The target is a colicin immunity domain-containing protein from Streptomycetaceae, possibly one domain of it: MDTRIEPFLIIASAMLQRRIKAPEFETVFLALFRGPAGEIRGDAGDAVSRLFSAVDSYCADPELRDDHDLDEQSLRLEVARFIERVKEIYGL

The starting binder is a nanobody, numbered sequentially along its chain: EVQLVESGGGLVQAGESLRLSCAASGSIDNFILLGWYRQPPGKQREGVAAIKTQERILYAESVKGRFAISKANAKNTVYLQMNSLRPEDTAVYYCKVRIGLRDYWGQGTQVTVSS

This is the structural model for those sequences.
Amino acid sequence: MDTRIEPFLIIASAMLQRRIKAPEFETVFLALFRGPAGEIRGDAGDAVSRLFSAVDSYCADPELRDDHDLDEQSLRLEVARFIERVKEIYGL
Amino acid sequence: EVQLVESGGGLVQAGESLRLSCAASGSIDNFILLGWYRQPPGKQREGVAAIKTQERILYAESVKGRFAISKANAKNTVYLQMNSLRPEDTAVYYCKVRIGLRDYWGQGTQVTVSS
């Protein structure tokens, strides 16, 4: 397992457990993604990139969201899919 | 701490333009979100336009094609160009900047559009 994935799993778990909210998840995810953990390649890198696209589409303000933007509940669904995908990749 | 000061509001006639400015007291290079919000008379504050950290720009449907948000990093300033103003655009306009886990708000600038 590429251990650089672990910080993403930690904040993803916190988001699903409602220990952090979507704005907090967005802030920390983007900080991690800009560092060495954002350089993961292969299937795990693709999973992180898909989650990045979801974070980029997240908007807290209903008036600013269009049909393709995510609210917090939709973002949480993408976070859950990220965890499932990572478990599949690493046989967890 | 970051302080935000809005300017450029005023009284204009329908169809006219205004440009709002929001000057930040410190660097906004590490922003998560730069945005303009407005509070119409008797209503709740609503989002108008925003720039996300990866330069993705968002607009409320009611202002698309009429308003343009931009920034000047060297001046730590966010702008809102408001064209083809309508009486429905009458509101107090607020600048918001999110850096890290903190949101910073300006005190607001009044925009009044008469018919």

The site is largely helical. One stretch of the target offers Pro23, Glu24, Glu26, Thr27, Val28, Leu30, Phe33 and Arg34. Another runs from Phe52 through Asp69 and is rich in acidic side chains.

The nanobody's CDR3 lies along target residues 23 to 27, Ile32 of CDR1 rests against the target's Glu26, and CDR2 spans both stretches. From the framework, Tyr37 and Glu46 meet the target's Asp61 and Glu63, respectively. All the structures and binding effects we discuss are inferred by computation, and none is measured.

## Variant 1: position 53

Taken alone, the p.Thr53Ala variant is predicted to bind the target more tightly than the starting design. In CDR2, threonine sits against the target's Leu30 and hydrogen bonds to its Arg34, whereas alanine only grazes them. Lost contacts do not explain a gain, though a smaller side chain perhaps lets the loop settle more comfortably. This becomes the current lead.

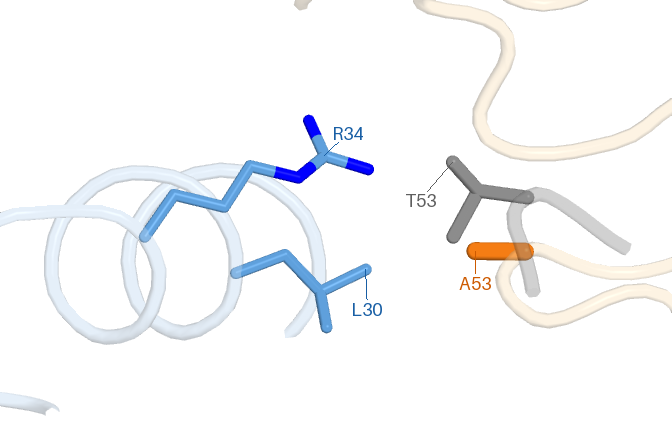
Here is p.Thr53Ala near the target's Leu30 and Arg34, with the old side chain gray, the new one orange and target residues blue. Throughout, dashed lines are the polar contacts of just the one model drawn; the text follows the consensus of the predictions, so the two can differ.

## Variant 2: position 53

As modelled, p.Ala53Pro probably leaves the binder holding the target less tightly. Proline keeps alanine's faint contacts with the target's Leu30 and Arg34 and also brushes its Asp56. The cost may lie in the backbone, since proline restricts loop geometry and has no amide hydrogen. We keep alanine.

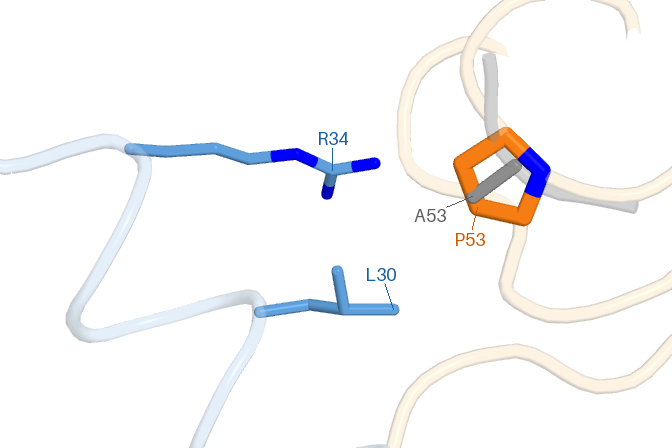
The p.Ala53Pro mutation is shown with the target's Leu30 and Arg34.

## Variant 3: positions 31, 52 and 59

Variant p.Phe31Tyr/p.Lys52Thr/p.Tyr59Leu is predicted to be strongly affinity-lowering, and it cannot be placed reliably on the target. In the current lead, Phe31 has no lasting contact and Tyr59 very little. Lys52, however, forms a salt bridge with the target's Glu26 and hydrogen bonds to the backbone of its Val55 and Tyr58. Short, neutral threonine is therefore the chief suspect, although this variant cannot separate the mutations.

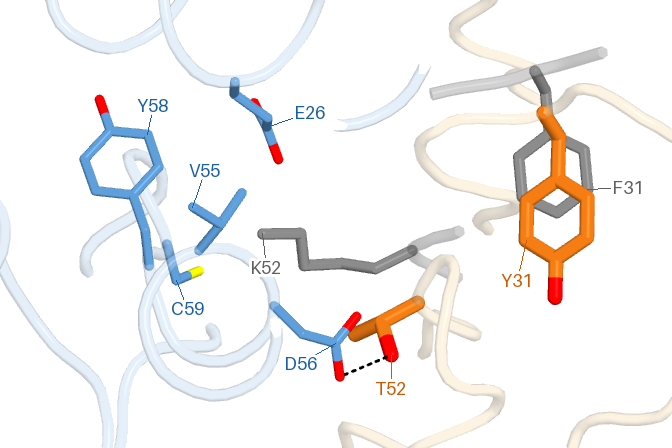
We see p.Lys52Thr and p.Phe31Tyr with the target's Glu26, Val55, Asp56, Tyr58 and Cys59.

## Variant 4: position 59

On its own, p.Tyr59Trp is predicted to bind less tightly than the current lead. Either ring at this CDR2 position only skims the target's Glu63 and Leu64. Meanwhile, the binder's Glu46 comes up against the target's Glu63. Bringing like charges together could be the cost, while the larger ring adds no evident packing. Tyrosine stays.

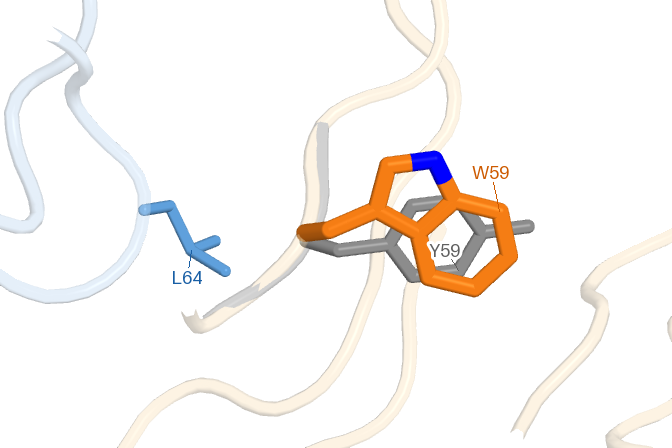
The p.Tyr59Trp mutation appears beside the target's Leu64.

## Variant 5: positions 31, 53 and 101

In all likelihood, p.Phe31Tyr/p.Ala53Met/p.Leu101His leaves predicted binding much weaker. The new Tyr31 just reaches the target's Arg34, and Met53 settles against its Leu30. In CDR3, His101 keeps leucine's contact with the target's Thr27 but loses Glu24. The binder's Leu58 also comes away from the target's Cys59. These losses may outweigh the added packing, but no single mutation can be blamed, and none is kept.

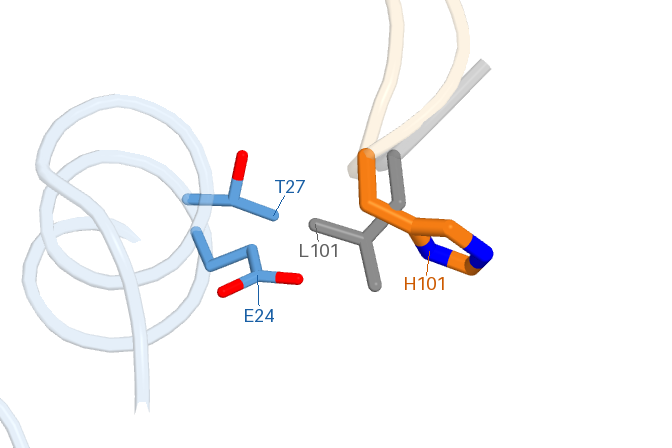
This view shows p.Leu101His with the target's Glu24 and Thr27.

## Variant 6: position 101

Variant p.Leu101Phe is computed to be affinity-enhancing. Leucine lies against the target's Glu24 and Thr27, and phenylalanine keeps both while extending to Val28. A broad, nonpolar ring plausibly covers more of this helix face. Phe101 joins Ala53 in the current lead.

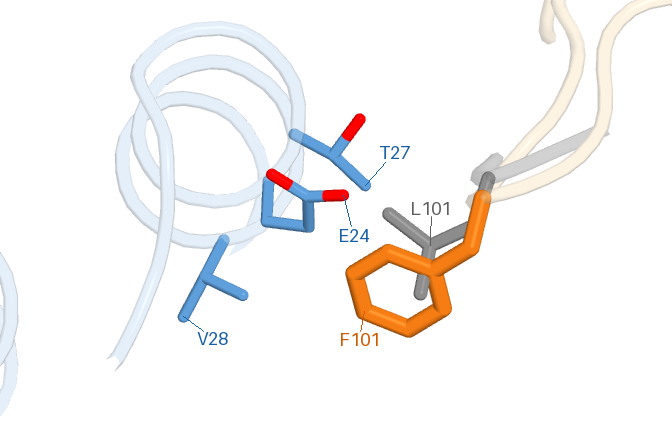
Here p.Leu101Phe is drawn with the target's Glu24, Thr27 and Val28.

## Variant 7: position 52

Taken alone, the p.Lys52Gln variant is expected to bind far less tightly than the current lead, and no dependable bound structure emerges. Lysine pairs with the target's Glu26 and donates hydrogen bonds to the backbone of its Val55, Asp56 and Tyr58. Glutamine can donate hydrogen bonds too, but it is shorter and uncharged. This cluster of oxygens seems to need a positive charge, so lysine stays.

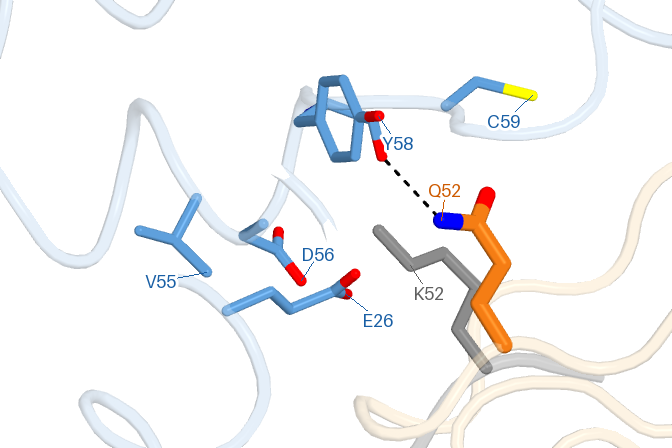
The p.Lys52Gln mutation is shown among the target's Glu26, Val55, Asp56, Tyr58 and Cys59.

## Variant 8: position 59

Probably, p.Tyr59Phe leaves the binder's predicted hold on the target about the same. Removing the hydroxyl preserves the same marginal contact with the target's Glu63 and Leu64, which suggests that the hydroxyl contributes little. With no clear gain, the current lead keeps tyrosine.

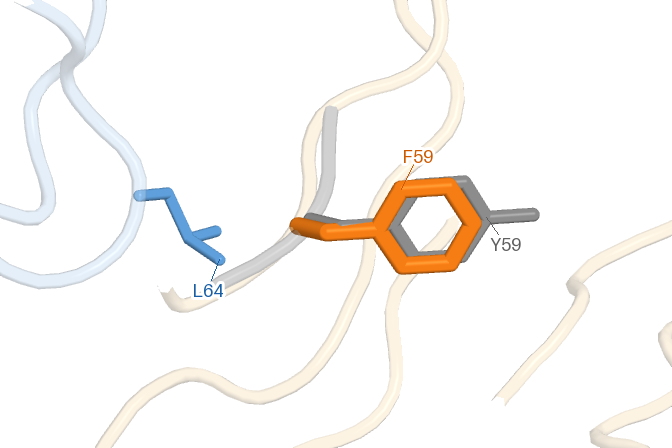
We see p.Tyr59Phe next to the target's Leu64.

## Variant 9: positions 32, 56 and 101

Variant p.Ile32Gln/p.Arg56Leu/p.Phe101Leu is predicted to be sharply affinity-lowering, with no trustworthy placement on the target. In the current lead, Ile32 leans on the target's Glu26. Arg56, in CDR2, forms salt bridges with the target's Asp66 and Asp69 and hydrogen bonds to the backbone of its Asp56, none of which a leucine side chain can do. Earlier designs dock with Leu101, so that reversal is unlikely to be the whole cause. We discard the set.

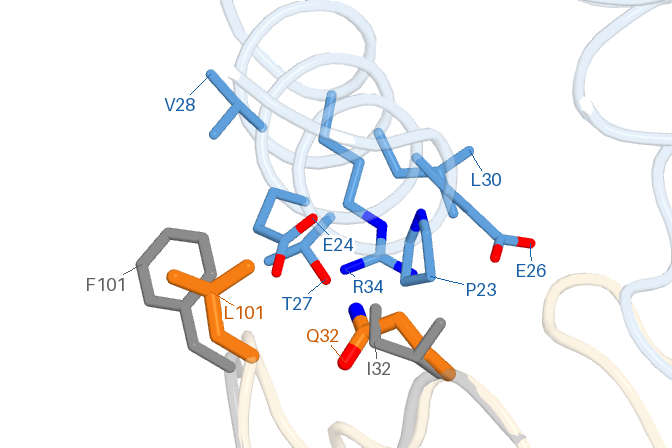
With the variant laid onto the earlier design's pose, p.Phe101Leu and p.Ile32Gln appear near the target's Glu24, Glu26, Thr27, Val28 and Leu30.

## Variant 10: position 52

By itself, p.Lys52Leu is computed to bind far more weakly than the current lead, and its position on the target is unresolved. Leucine offers neither a charge for the target's Glu26 nor a side-chain donor for the nearby backbone. Together with the glutamine result, this suggests that neither polarity nor hydrocarbon bulk can stand in for lysine, which we retain.

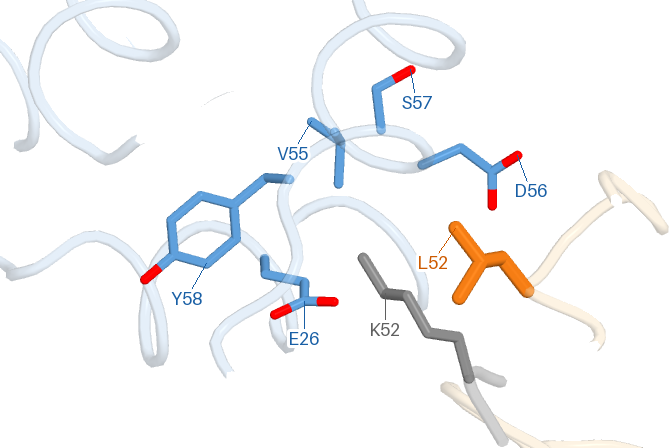
Here is p.Lys52Leu with the target's Glu26, Val55, Asp56, Ser57 and Tyr58.

## Variant 11: positions 56, 58 and 101

Most likely, p.Arg56Thr/p.Leu58Ile/p.Phe101Leu leaves predicted binding far weaker, and again no convincing complex emerges. Threonine cannot replace arginine's salt bridges to the target's Asp66 and Asp69. Isoleucine branches closer to the backbone than leucine, which could upset the fit against the target's Cys59 and Leu64. The ring that reaches the target's Val28 is also gone. Any of these may contribute, and the current lead stands.

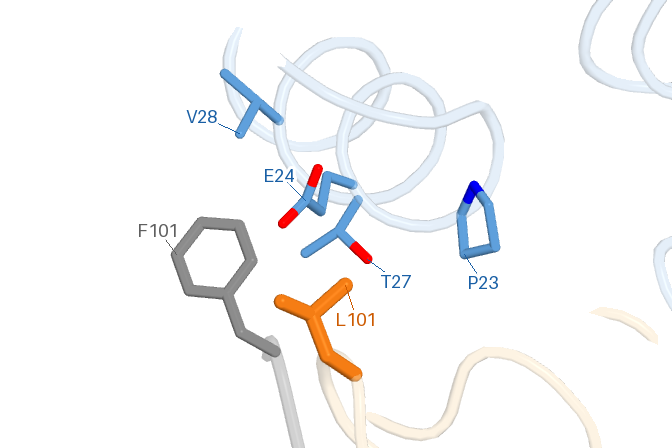
The p.Phe101Leu mutation is drawn with the target's Pro23, Glu24, Thr27 and Val28.

## Variant 12: positions 53, 56 and 59

Variant p.Ala53Gln/p.Arg56Lys/p.Tyr59Ile is modelled as affinity-lowering. Gln53 gains a hydrogen bond to the target's Arg34, and Ile59 only brushes its Leu64. Lys56 keeps the salt bridge to the target's Asp69 but loses arginine's links to Asp66 and the Asp56 backbone. Keeping the charge may soften the loss, though the other mutations cloud that reading. None is carried forward.

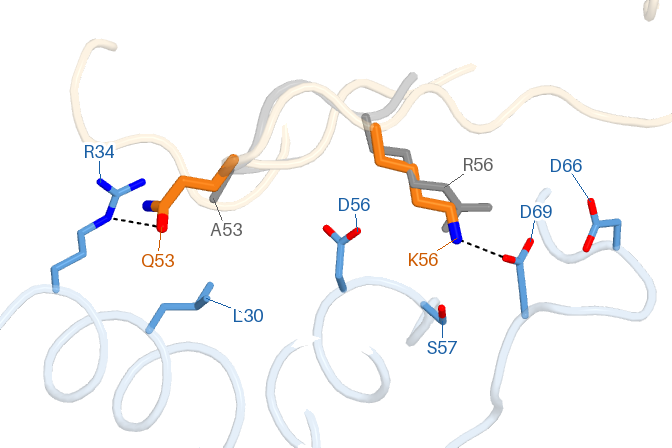
We see p.Arg56Lys and p.Ala53Gln with the target's Leu30, Arg34, Asp56, Asp66 and Asp69.

## Variant 13: position 56

Taken alone, the p.Arg56His variant is predicted to bind much less tightly than the current lead. Histidine makes a hydrogen bond to the target's Asp69, but arginine's salt bridges and backbone bond disappear. New packing between the binder's Ile32 and the target's Leu30 apparently does not compensate. Histidine is shorter and mostly neutral, so this acidic patch seems to favor reach and positive charge. Arginine stays.

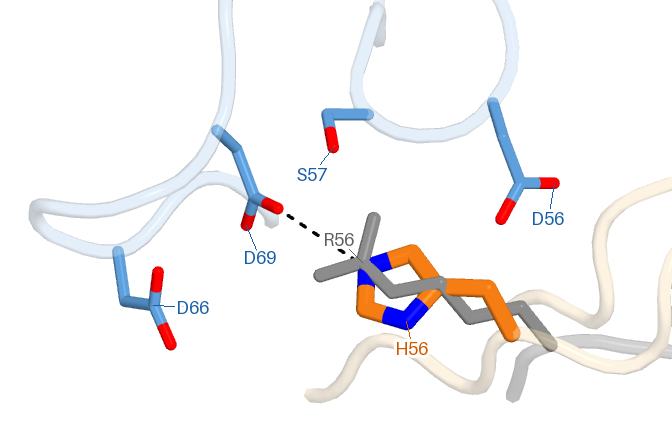
This view places p.Arg56His among the target's Asp56, Ser57, Asp66 and Asp69.

## Variant 14: position 58

Probably, p.Leu58Pro leaves the binder with a far weaker predicted hold on the target, and no reliable docking is found. The binder's leucine nestles against the target's Cys59 and Leu64. Proline would shorten that nonpolar contact and could also distort the CDR2 backbone, and we cannot tell these effects apart. We keep leucine.

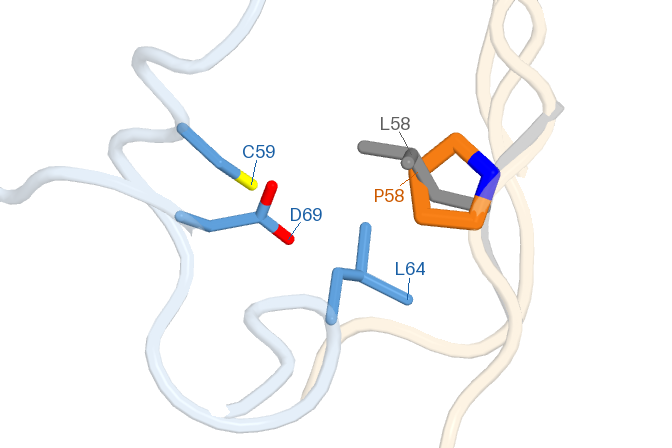
With the variant laid onto the earlier design's pose, p.Leu58Pro is shown by the target's Cys59, Leu64 and Asp69.

## Variant 15: position 100

Variant p.Gly100His is predicted to be heavily affinity-lowering. With either residue, the CDR3 backbone hydrogen bonds to the target's Thr27, so the contacts do not explain the drop. Glycine may permit a backbone shape or a close approach that histidine strains. It remains in the current lead.

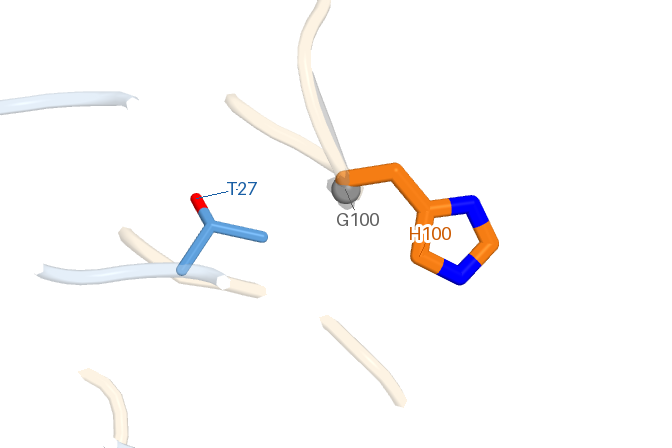
Here p.Gly100His appears beside the target's Thr27.

## Variant 16: positions 30, 54 and 98

As a set, p.Asn30Gly/p.Gln54Tyr/p.Arg98Lys is predicted to bind more tightly than the current lead. In CDR2, Gln54 lies against only the target's Phe52, while tyrosine spreads across its Leu30, Phe33, Arg34 and Phe52. An aromatic ring suits that largely nonpolar patch.

In CDR1, Gly30 grazes the target's Arg34, where asparagine has no persistent contact. In CDR3, Lys98 trades arginine's packing against the target's Pro23 for light contact with Pro23, Glu26 and Thr27. Tyrosine is an appealing explanation, but no variant isolates it. All three mutations enter the current lead.

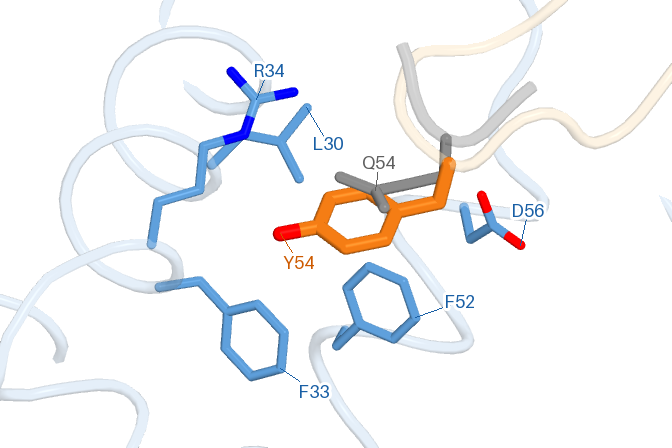
The p.Gln54Tyr mutation is shown with the target's Leu30, Phe33, Arg34, Phe52 and Asp56.

## Variant 17: position 98

As modelled, p.Lys98Gly probably leaves the binder gripping the target less tightly. Lysine's light touches on the target's Pro23, Glu26 and Thr27 vanish with the side chain. Its charge near Glu26 may be useful, or glycine may make CDR3 too flexible. Lysine stays.

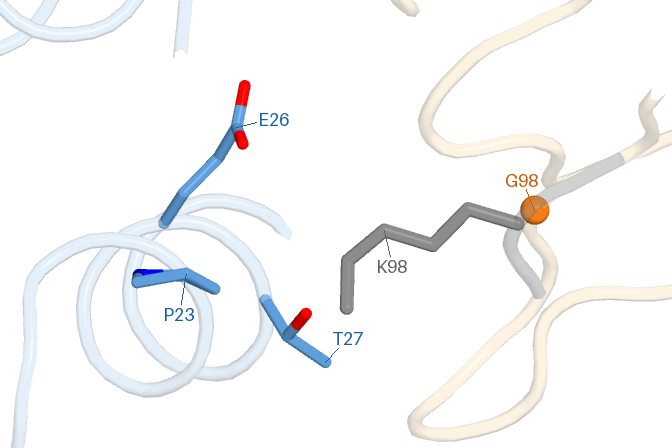
We see p.Lys98Gly with the target's Pro23, Glu26 and Thr27.

## What this target wants

The best design overall is variant 16, which carries p.Asn30Gly/p.Thr53Ala/p.Gln54Tyr/p.Arg98Lys/p.Leu101Phe relative to the start. It is predicted to bind far more tightly than the starting nanobody, and its interface is modelled with confidence.

Its sequence is: EVQLVESGGGLVQAGESLRLSCAASGSIDGFILLGWYRQPPGKQREGVAAIKAYERILYAESVKGRFAISKANAKNTVYLQMNSLRPEDTAVYYCKVKIGFRDYWGQGTQVTVSS

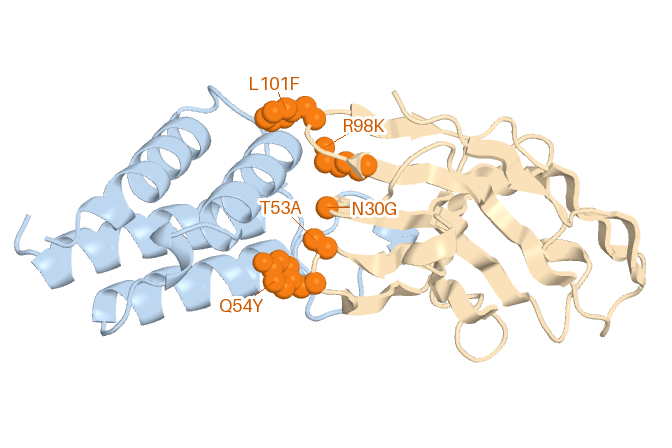
The whole final complex shows the target in pale blue, the binder in pale orange and the side chains that differ from the start as orange spheres.

The predictions favor long, positively charged side chains in CDR2: Lys52 for the target's Glu26 and neighboring backbone, and Arg56 for the acidic patch around its Asp69. Around these they favor nonpolar packing, with Phe101 on the target's Glu24, Thr27 and Val28, and Leu58 on its Cys59 and Leu64. Tyr54 covers the target's Leu30, Phe33, Arg34 and Phe52, although its benefit is seen only in combination. The binder's Ile32, Tyr37 and Glu46 complete the interface, but none is tested alone.

Elsewhere on the binder, the predictions favor small residues at Ala53 and Gly100, lysine over glycine at 98, and either tyrosine or phenylalanine at 59. They argue against proline at 53 or 58, tryptophan at 59, histidine at 100, and above all giving up the positive charge at 52 or 56.